# Substitutions in a minibinder against an HTH cro/C1-type protein

The target is an HTH cro/C1-type domain-containing protein.

Target sequence: MGQGTLLFRASLGAVLRAERMRQSMTLRDLSARARVSLGYISEIERGQKEASSELLAALCEALDLPLSSVLRDVSDHVETQELALLPVPGLVERDLRAGDGDVVASAA

Starting binder: PSKEEAEEFLRSLVSAGGMSEEVADELKGSSNEKLESYAETAERLVAELKAKGSTDEAEKKYLSGLIDFVDAAHMILAARAQ

Modelled complex:
């Protein structure tokens, strides 16, 4: 199984859970709105199942979120996980702190 | 959801620090009437906190914990109804 596939499923699940929690929704609430079973949503949020494009669209609609916003959050989450594999950034971070306090020195 | 799926859900919450093992065990061992009562109480608290509009990080964490608790109770009830 590819590492990118697992990372994507985990990141999508985490983002969807975070959005649901931000809205103070239970799984039952989301299940009712999306017309998708409680267990299936739970599996998606835990990264145990892939969300089909149809299912993802239904979940985004139920959460009242544009698909683009969700994909952006997934991209950010994936990036954070990829960066966690790199060498400890403490040396780089100390250099950045010694620079401009107001300006975030980023690779973006 | 199956009974196995509900148990996996609770295990996931415990592993992530969203629920203690003791609470998960209590829910798994509770009657349907007890679970419904627990969920009803927690749902009322969720509604109250949502209406207040949480901006405090501690309150947001508490609210998340309440939602996880409701979700766990509902997963168990749904699995038992299958």

All structures and binding outcomes here are computed predictions rather than measurements.

## Binder helices 1 and 4

Step 1 is p.Phe9Gln, in helix 1, where the binder's phenylalanine rests against target Leu27. Checked in silico, it looks like a downgrade. No reliable pose emerges, perhaps because a polar amide is a poor partner for leucine.

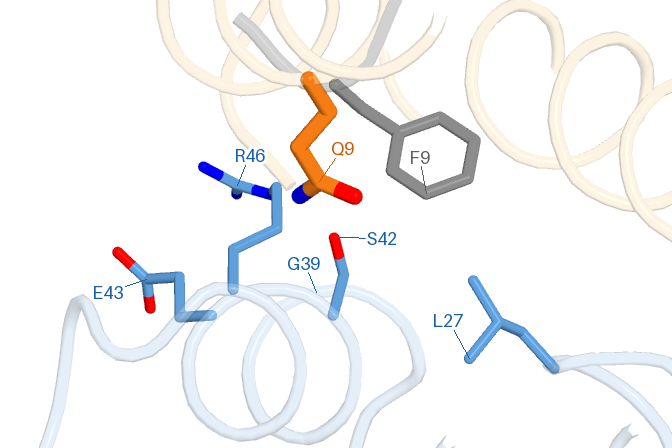
p.Phe9Gln overlaid on the parent pose near target Leu27, Ser42 and Arg46, with the old side chain gray, the new one orange and target residues blue. These views use one predicted model apiece and draw its polar contacts as dashes; only those that persist from model to model count as bonds in the text.

Step 2 is p.Leu63Phe + p.Met75Ala, in helix 4. Binder Leu63 grazes target Ser24, while Met75 lies against target Leu38, Gly39 and Ser42. This form is predicted to grip less tightly than the parent sequence. Its placement is uncertain, and either added bulk or lost methionine packing could be responsible.

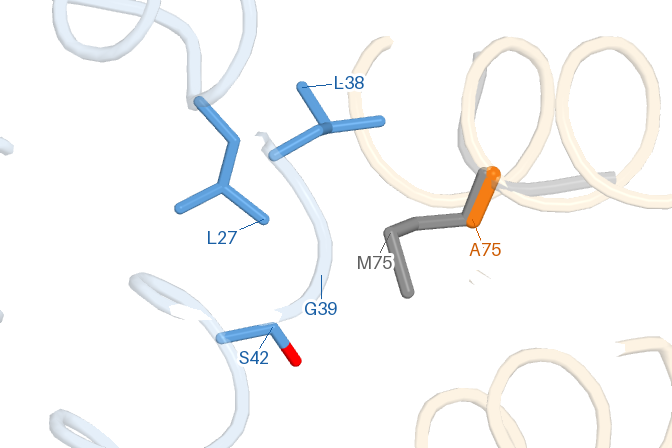
p.Met75Ala overlaid on the parent pose near target Leu38, Gly39 and Ser42.

Step 3 is p.Asp71Met + p.His74Trp. In helix 4, binder Asp71 forms a salt bridge with target Arg20, touches Thr26 and Leu27, and hydrogen-bonds to the Leu27 backbone. Binder His74 hydrogen-bonds to target Arg28. Per the model, the pair probably impairs recognition. No dependable pose results; losing the aspartate's polar bonds is a plausible cause, though the tryptophan may contribute.

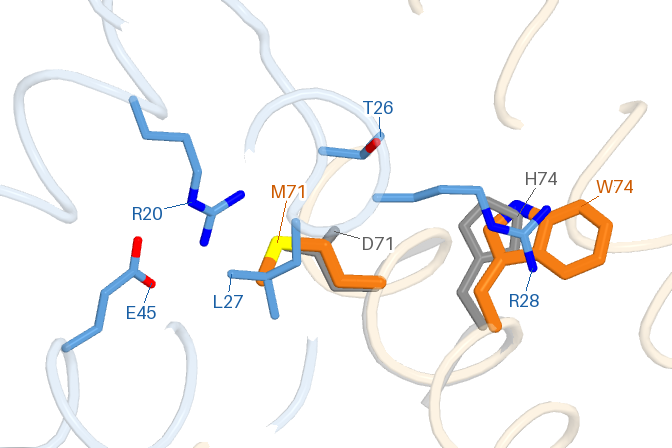
p.Asp71Met + p.His74Trp overlaid on the parent pose near target Arg20, Leu27 and Arg28.

Step 4, p.Glu5Met + p.Asp71Ser, changes the same aspartate along with helix 1's Glu5, which sits against the like-charged target Glu43. In silico, this looks like a downgrade, with no settled pose. Any relief of repulsion may be outweighed by losing the bridge to target Arg20, but the effects cannot be separated.

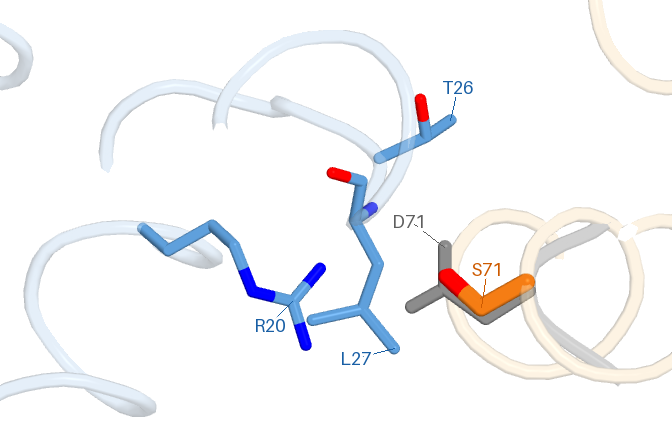
p.Asp71Ser overlaid on the parent pose near target Arg20, Thr26 and Leu27.

## Helix 1 along target Glu43 and Arg46

Step 5 is p.Ser12Asn, at a binder serine that only brushes target Arg46. The asparagine form is predicted to grip about as tightly, and the parent sequence stays. Asparagine makes fuller contact with the arginine, apparently too little to matter.

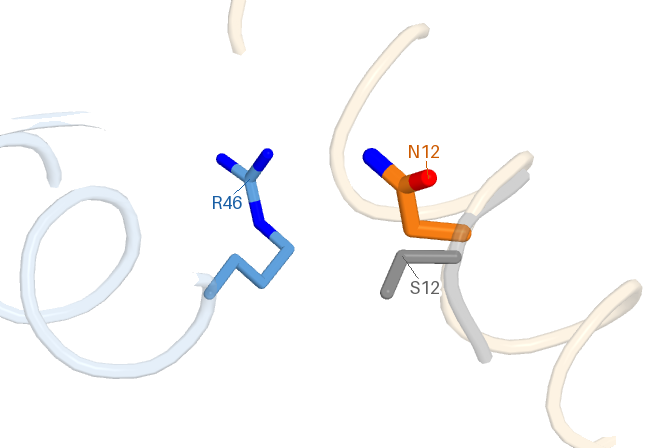
p.Ser12Asn beside target Arg46.

Step 6, p.Glu5Lys, reverses the binder's charge beside target Glu43. Per the model, it probably impairs recognition, and the complex cannot be placed with confidence. Target Arg46 is also nearby, so a long, positive side chain may simply trade one repulsion for another.

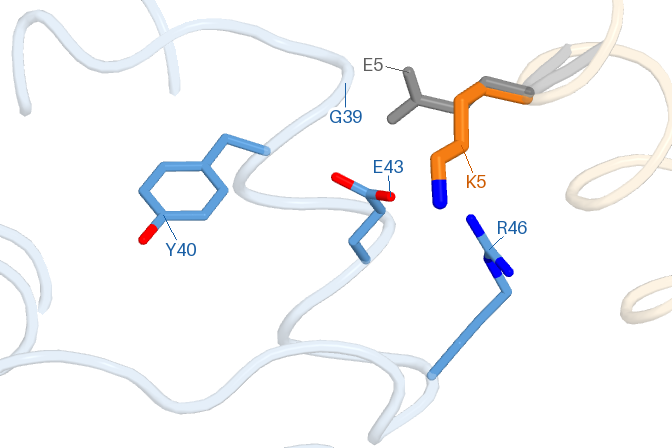
p.Glu5Lys overlaid on the parent pose near target Glu43 and Arg46.

Step 7 is p.Ser12Tyr, again at the serine that skims target Arg46. Checked in silico, it looks like a large upgrade and becomes the parent sequence. Tyrosine lies against the arginine, as asparagine did, but its broad aromatic face probably suits the flat, positive guanidinium group much better.

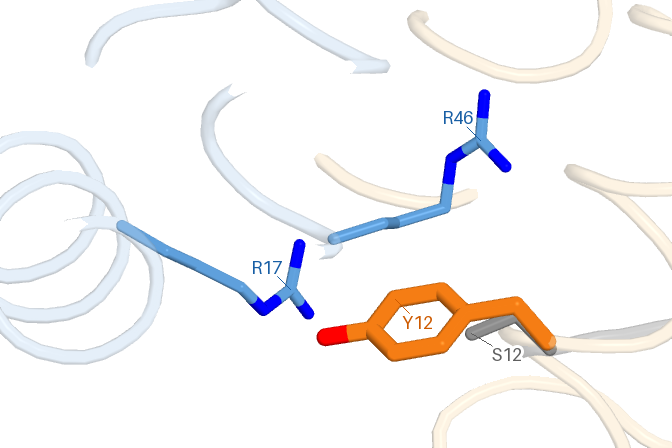
p.Ser12Tyr near target Arg17 and Arg46, with the old binder overlaid on the new pose.

Step 8 is p.Phe9Ser. In the current parent, binder Phe9 contacts target Leu27 and Ser42. The serine form is expected to grip less tightly. It only grazes target Ser42 and Arg46, and although binder Met75 gains contact with Ser42, that seemingly cannot replace the ring's hydrophobic contact with Leu27.

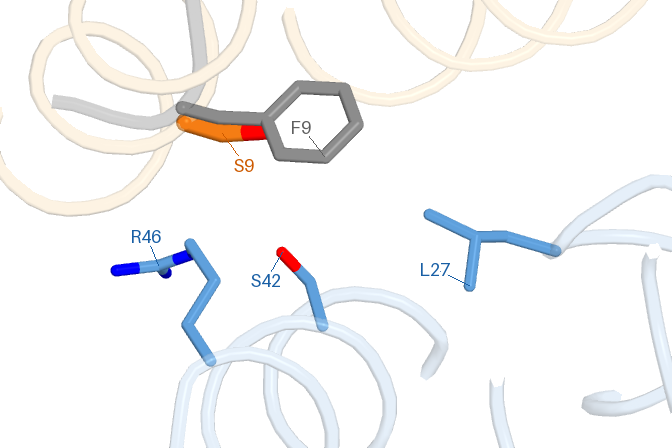
p.Phe9Ser near target Leu27, Ser42 and Arg46.

Step 9, p.Tyr12Glu, replaces the binder ring lying against target Arg46 with an acid. Per the model, it probably impairs recognition severely. No trustworthy pose forms, which suggests that this site values aromatic surface above opposite charge.

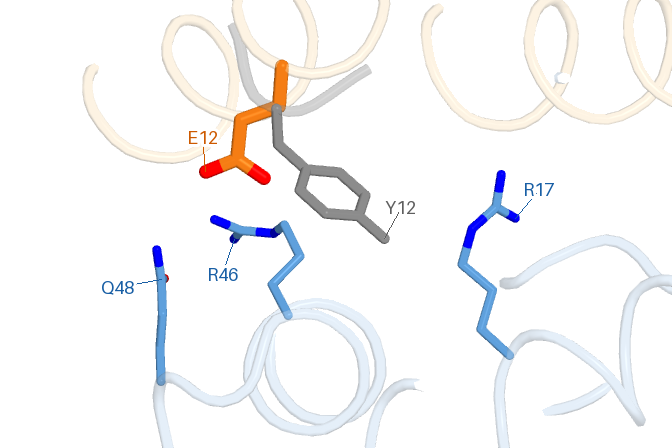
p.Tyr12Glu near target Arg17, Arg46 and Gln48.

## Helices 3 and 4 along target Arg20 to Arg28

Step 10 is p.Ile67Met, where the helix 4 isoleucine nestles against target Met21 and Ser24. In silico, it looks like a large downgrade. Methionine keeps those partners and adds target Met25 and Thr26, while binder Asp71 loses its contact with Thr26. The longer, floppier chain may disturb its neighbour's fit.

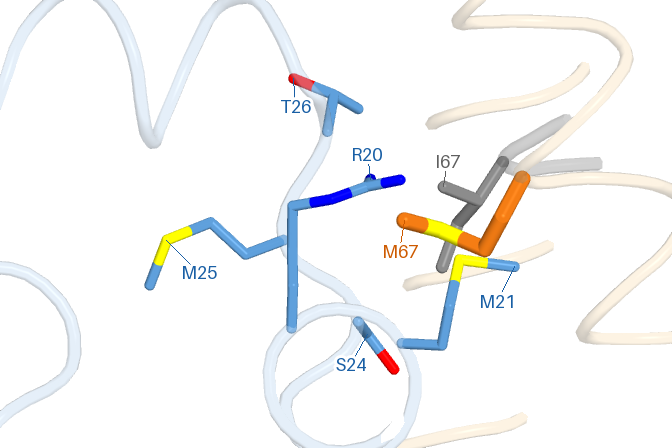
p.Ile67Met near target Met21, Ser24, Met25 and Thr26.

Step 11 is p.His74Glu, at the binder histidine that touches and hydrogen-bonds to target Arg28. The glutamate form is predicted to grip more tightly and becomes the parent sequence. It keeps the contact and forms a salt bridge, so charge pairing probably explains the gain.

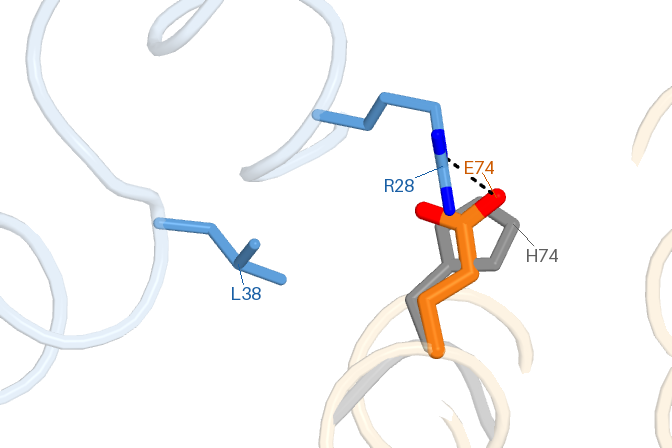
p.His74Glu near target Arg28 and Leu38.

Step 12, p.Asp71Val, changes only the binder aspartate that links target Arg20 and the Leu27 backbone. Per the model, it probably impairs recognition severely, leaving no credible pose. Valine's hydrocarbon side chain can supply neither polar bond, a likely reason.

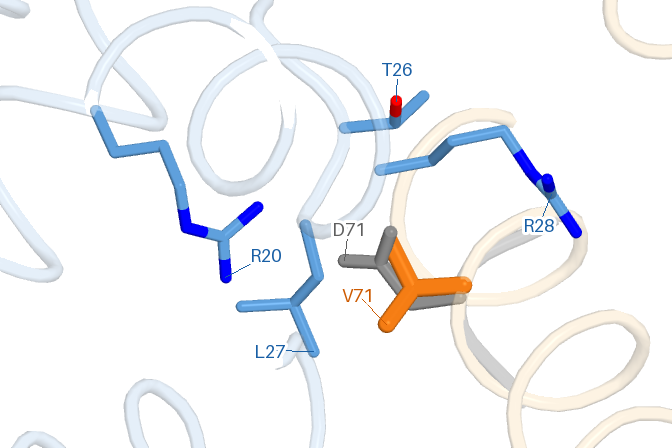
p.Asp71Val overlaid on the parent pose near target Arg20, Thr26 and Leu27.

Step 13 is p.Lys50Leu, in helix 3, where the binder's lysine leans on target Ser24. Checked in silico, it looks like a large downgrade, without a reliable pose. That modest contact hardly explains the drop, though lysine's reach and polar tip may matter: in the starting design it hydrogen-bonds to the backbone of target Gln23.

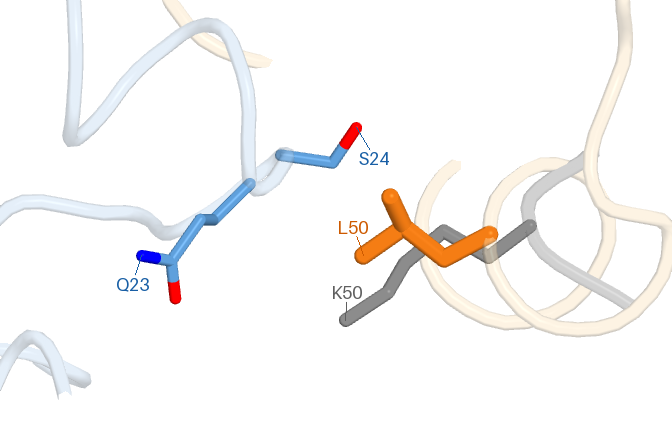
p.Lys50Leu overlaid on the parent pose near target Gln23 and Ser24.

Step 14, p.Asp71Glu, lengthens the binder acid facing target Arg20 and the Leu27 backbone. This form is predicted to grip far less tightly, and its position is unresolved. Since the charge is retained, aspartate's exact reach seems necessary to meet both partners.

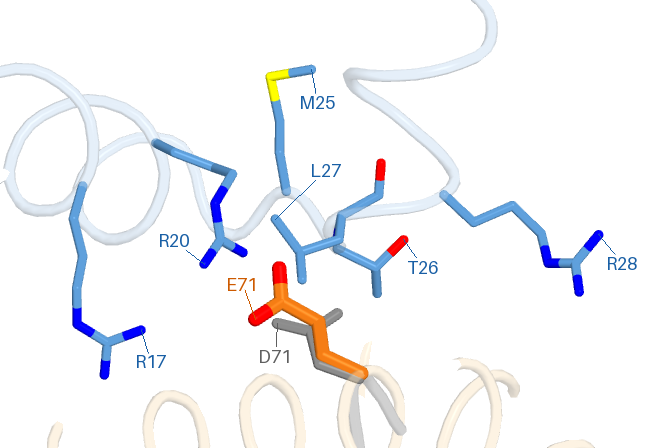
p.Asp71Glu overlaid on the parent pose near target Arg20, Thr26 and Leu27.

## Across the faces of helices 1 and 4

Step 15, p.Phe9Trp, enlarges the binder ring touching target Leu27. Per the model, it probably impairs recognition severely. Tryptophan reaches target Leu27, Ser42 and Arg46, and binder Lys50 gains a hydrogen bond to the target Ser24 backbone. However, binder Tyr12 loses the packing and hydrogen bond it has with target Arg17 in the parent. Binder Met75 also leaves target Gly39, and binder Glu8 nears the like-charged target Glu43. The extra bulk appears to displace useful neighbouring contacts.

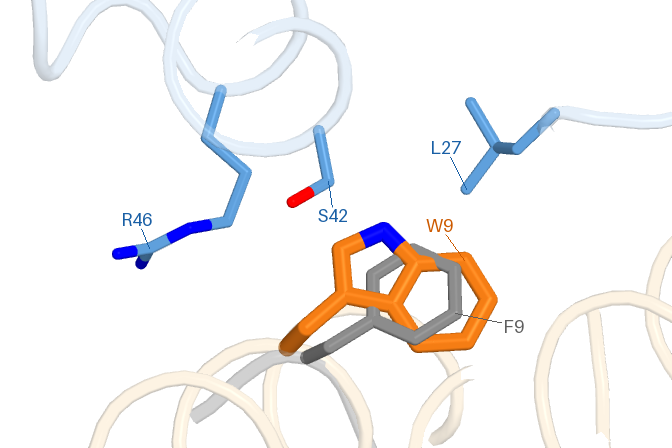
p.Phe9Trp near target Leu27, Ser42 and Arg46.

Step 16 is p.Glu5Asn + p.Ser64Gly. Binder Glu5 still faces target Glu43, and Ser64, in helix 4, lightly touches target Met21. In silico, the pair looks like an upgrade and becomes the parent sequence. Asn5 stays against target Glu43 and hydrogen-bonds to Arg46 and the Gly39 backbone, while Gly64 remains marginal. Binder Phe9 gains contact with target Arg46, and binder Met75 with target Leu27 and Ser42. A short, neutral amide plausibly replaces repulsion with hydrogen bonds, but neither substitution is tested alone.

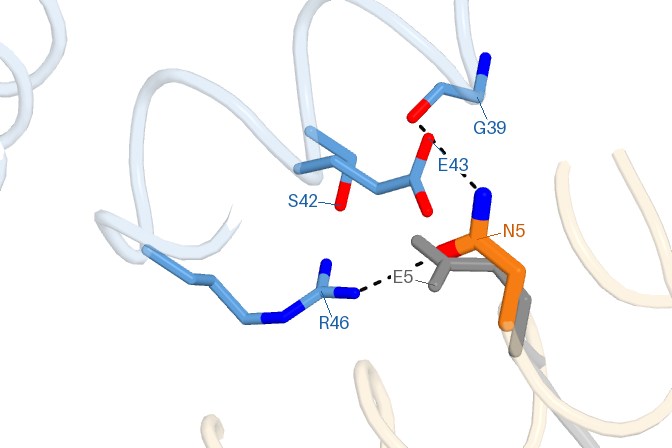
p.Glu5Asn near target Gly39, Glu43 and Arg46.

Step 17 is p.Ala72Ser, at a helix 4 position with no consistent target contact. The serine form is predicted to grip about as tightly, so the parent sequence stays. Serine finds no partner either, which may explain the indifference, although binder Phe9 loses its contact with target Arg46.

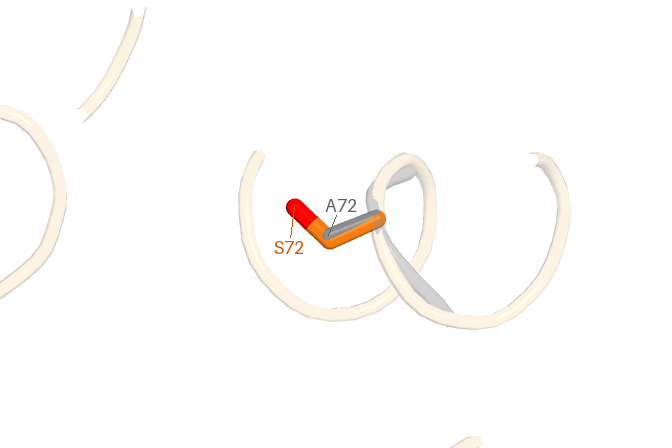
p.Ala72Ser, with no target residue close enough to draw.

## The whole interface

The best design comes from step 16 and carries p.Glu5Asn + p.Ser12Tyr + p.Ser64Gly + p.His74Glu. It is predicted to bind far better than the start, with a confidently modelled interface.

Final binder: PSKENAEEFLRYLVSAGGMSEEVADELKGSSNEKLESYAETAERLVAELKAKGSTDEAEKKYLGGLIDFVDAAEMILAARAQ

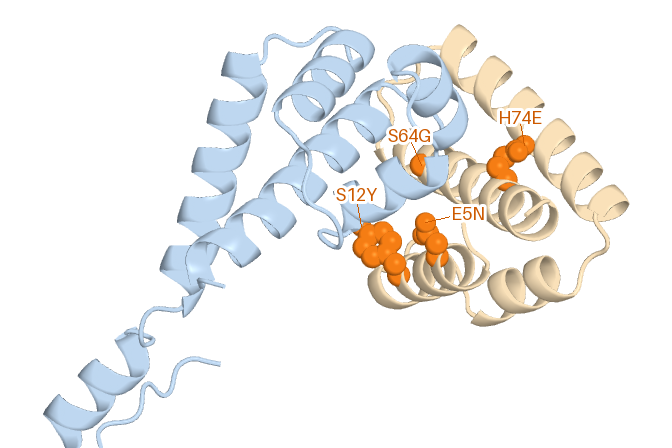
The final complex, with the target pale blue, the binder pale orange and side chains that differ from the start as orange spheres.

The predictions favor a binder that meets the target's arginines with well-placed acids and an aromatic ring. On helix 4, Asp71 bridges to target Arg20 and bonds to the Leu27 backbone, and Glu74 pairs with target Arg28. On helix 1, Tyr12 contacts target Arg17 and Arg46. Further salt bridges, not probed by substitution, join binder Asp68 to target Arg17, binder Glu8 to target Arg46, and binder Glu43 to target Arg28.

Around these, the model prefers closely fitted side chains: binder Phe9 against target Leu27, binder Ile67 against target Met21, and binder Lys50 beside target Ser24. Keeping Met75 and using a short, neutral amide at position 5 also look favorable, though both rest on paired substitutions.

The predictions argue against replacing binder Asp71, even with glutamate, and against polar or oversized residues at position 9. They also disfavor lysine at 5, glutamate at 12, leucine at 50 and methionine at 67. Touching more of the target is not enough when neighbouring contacts are lost.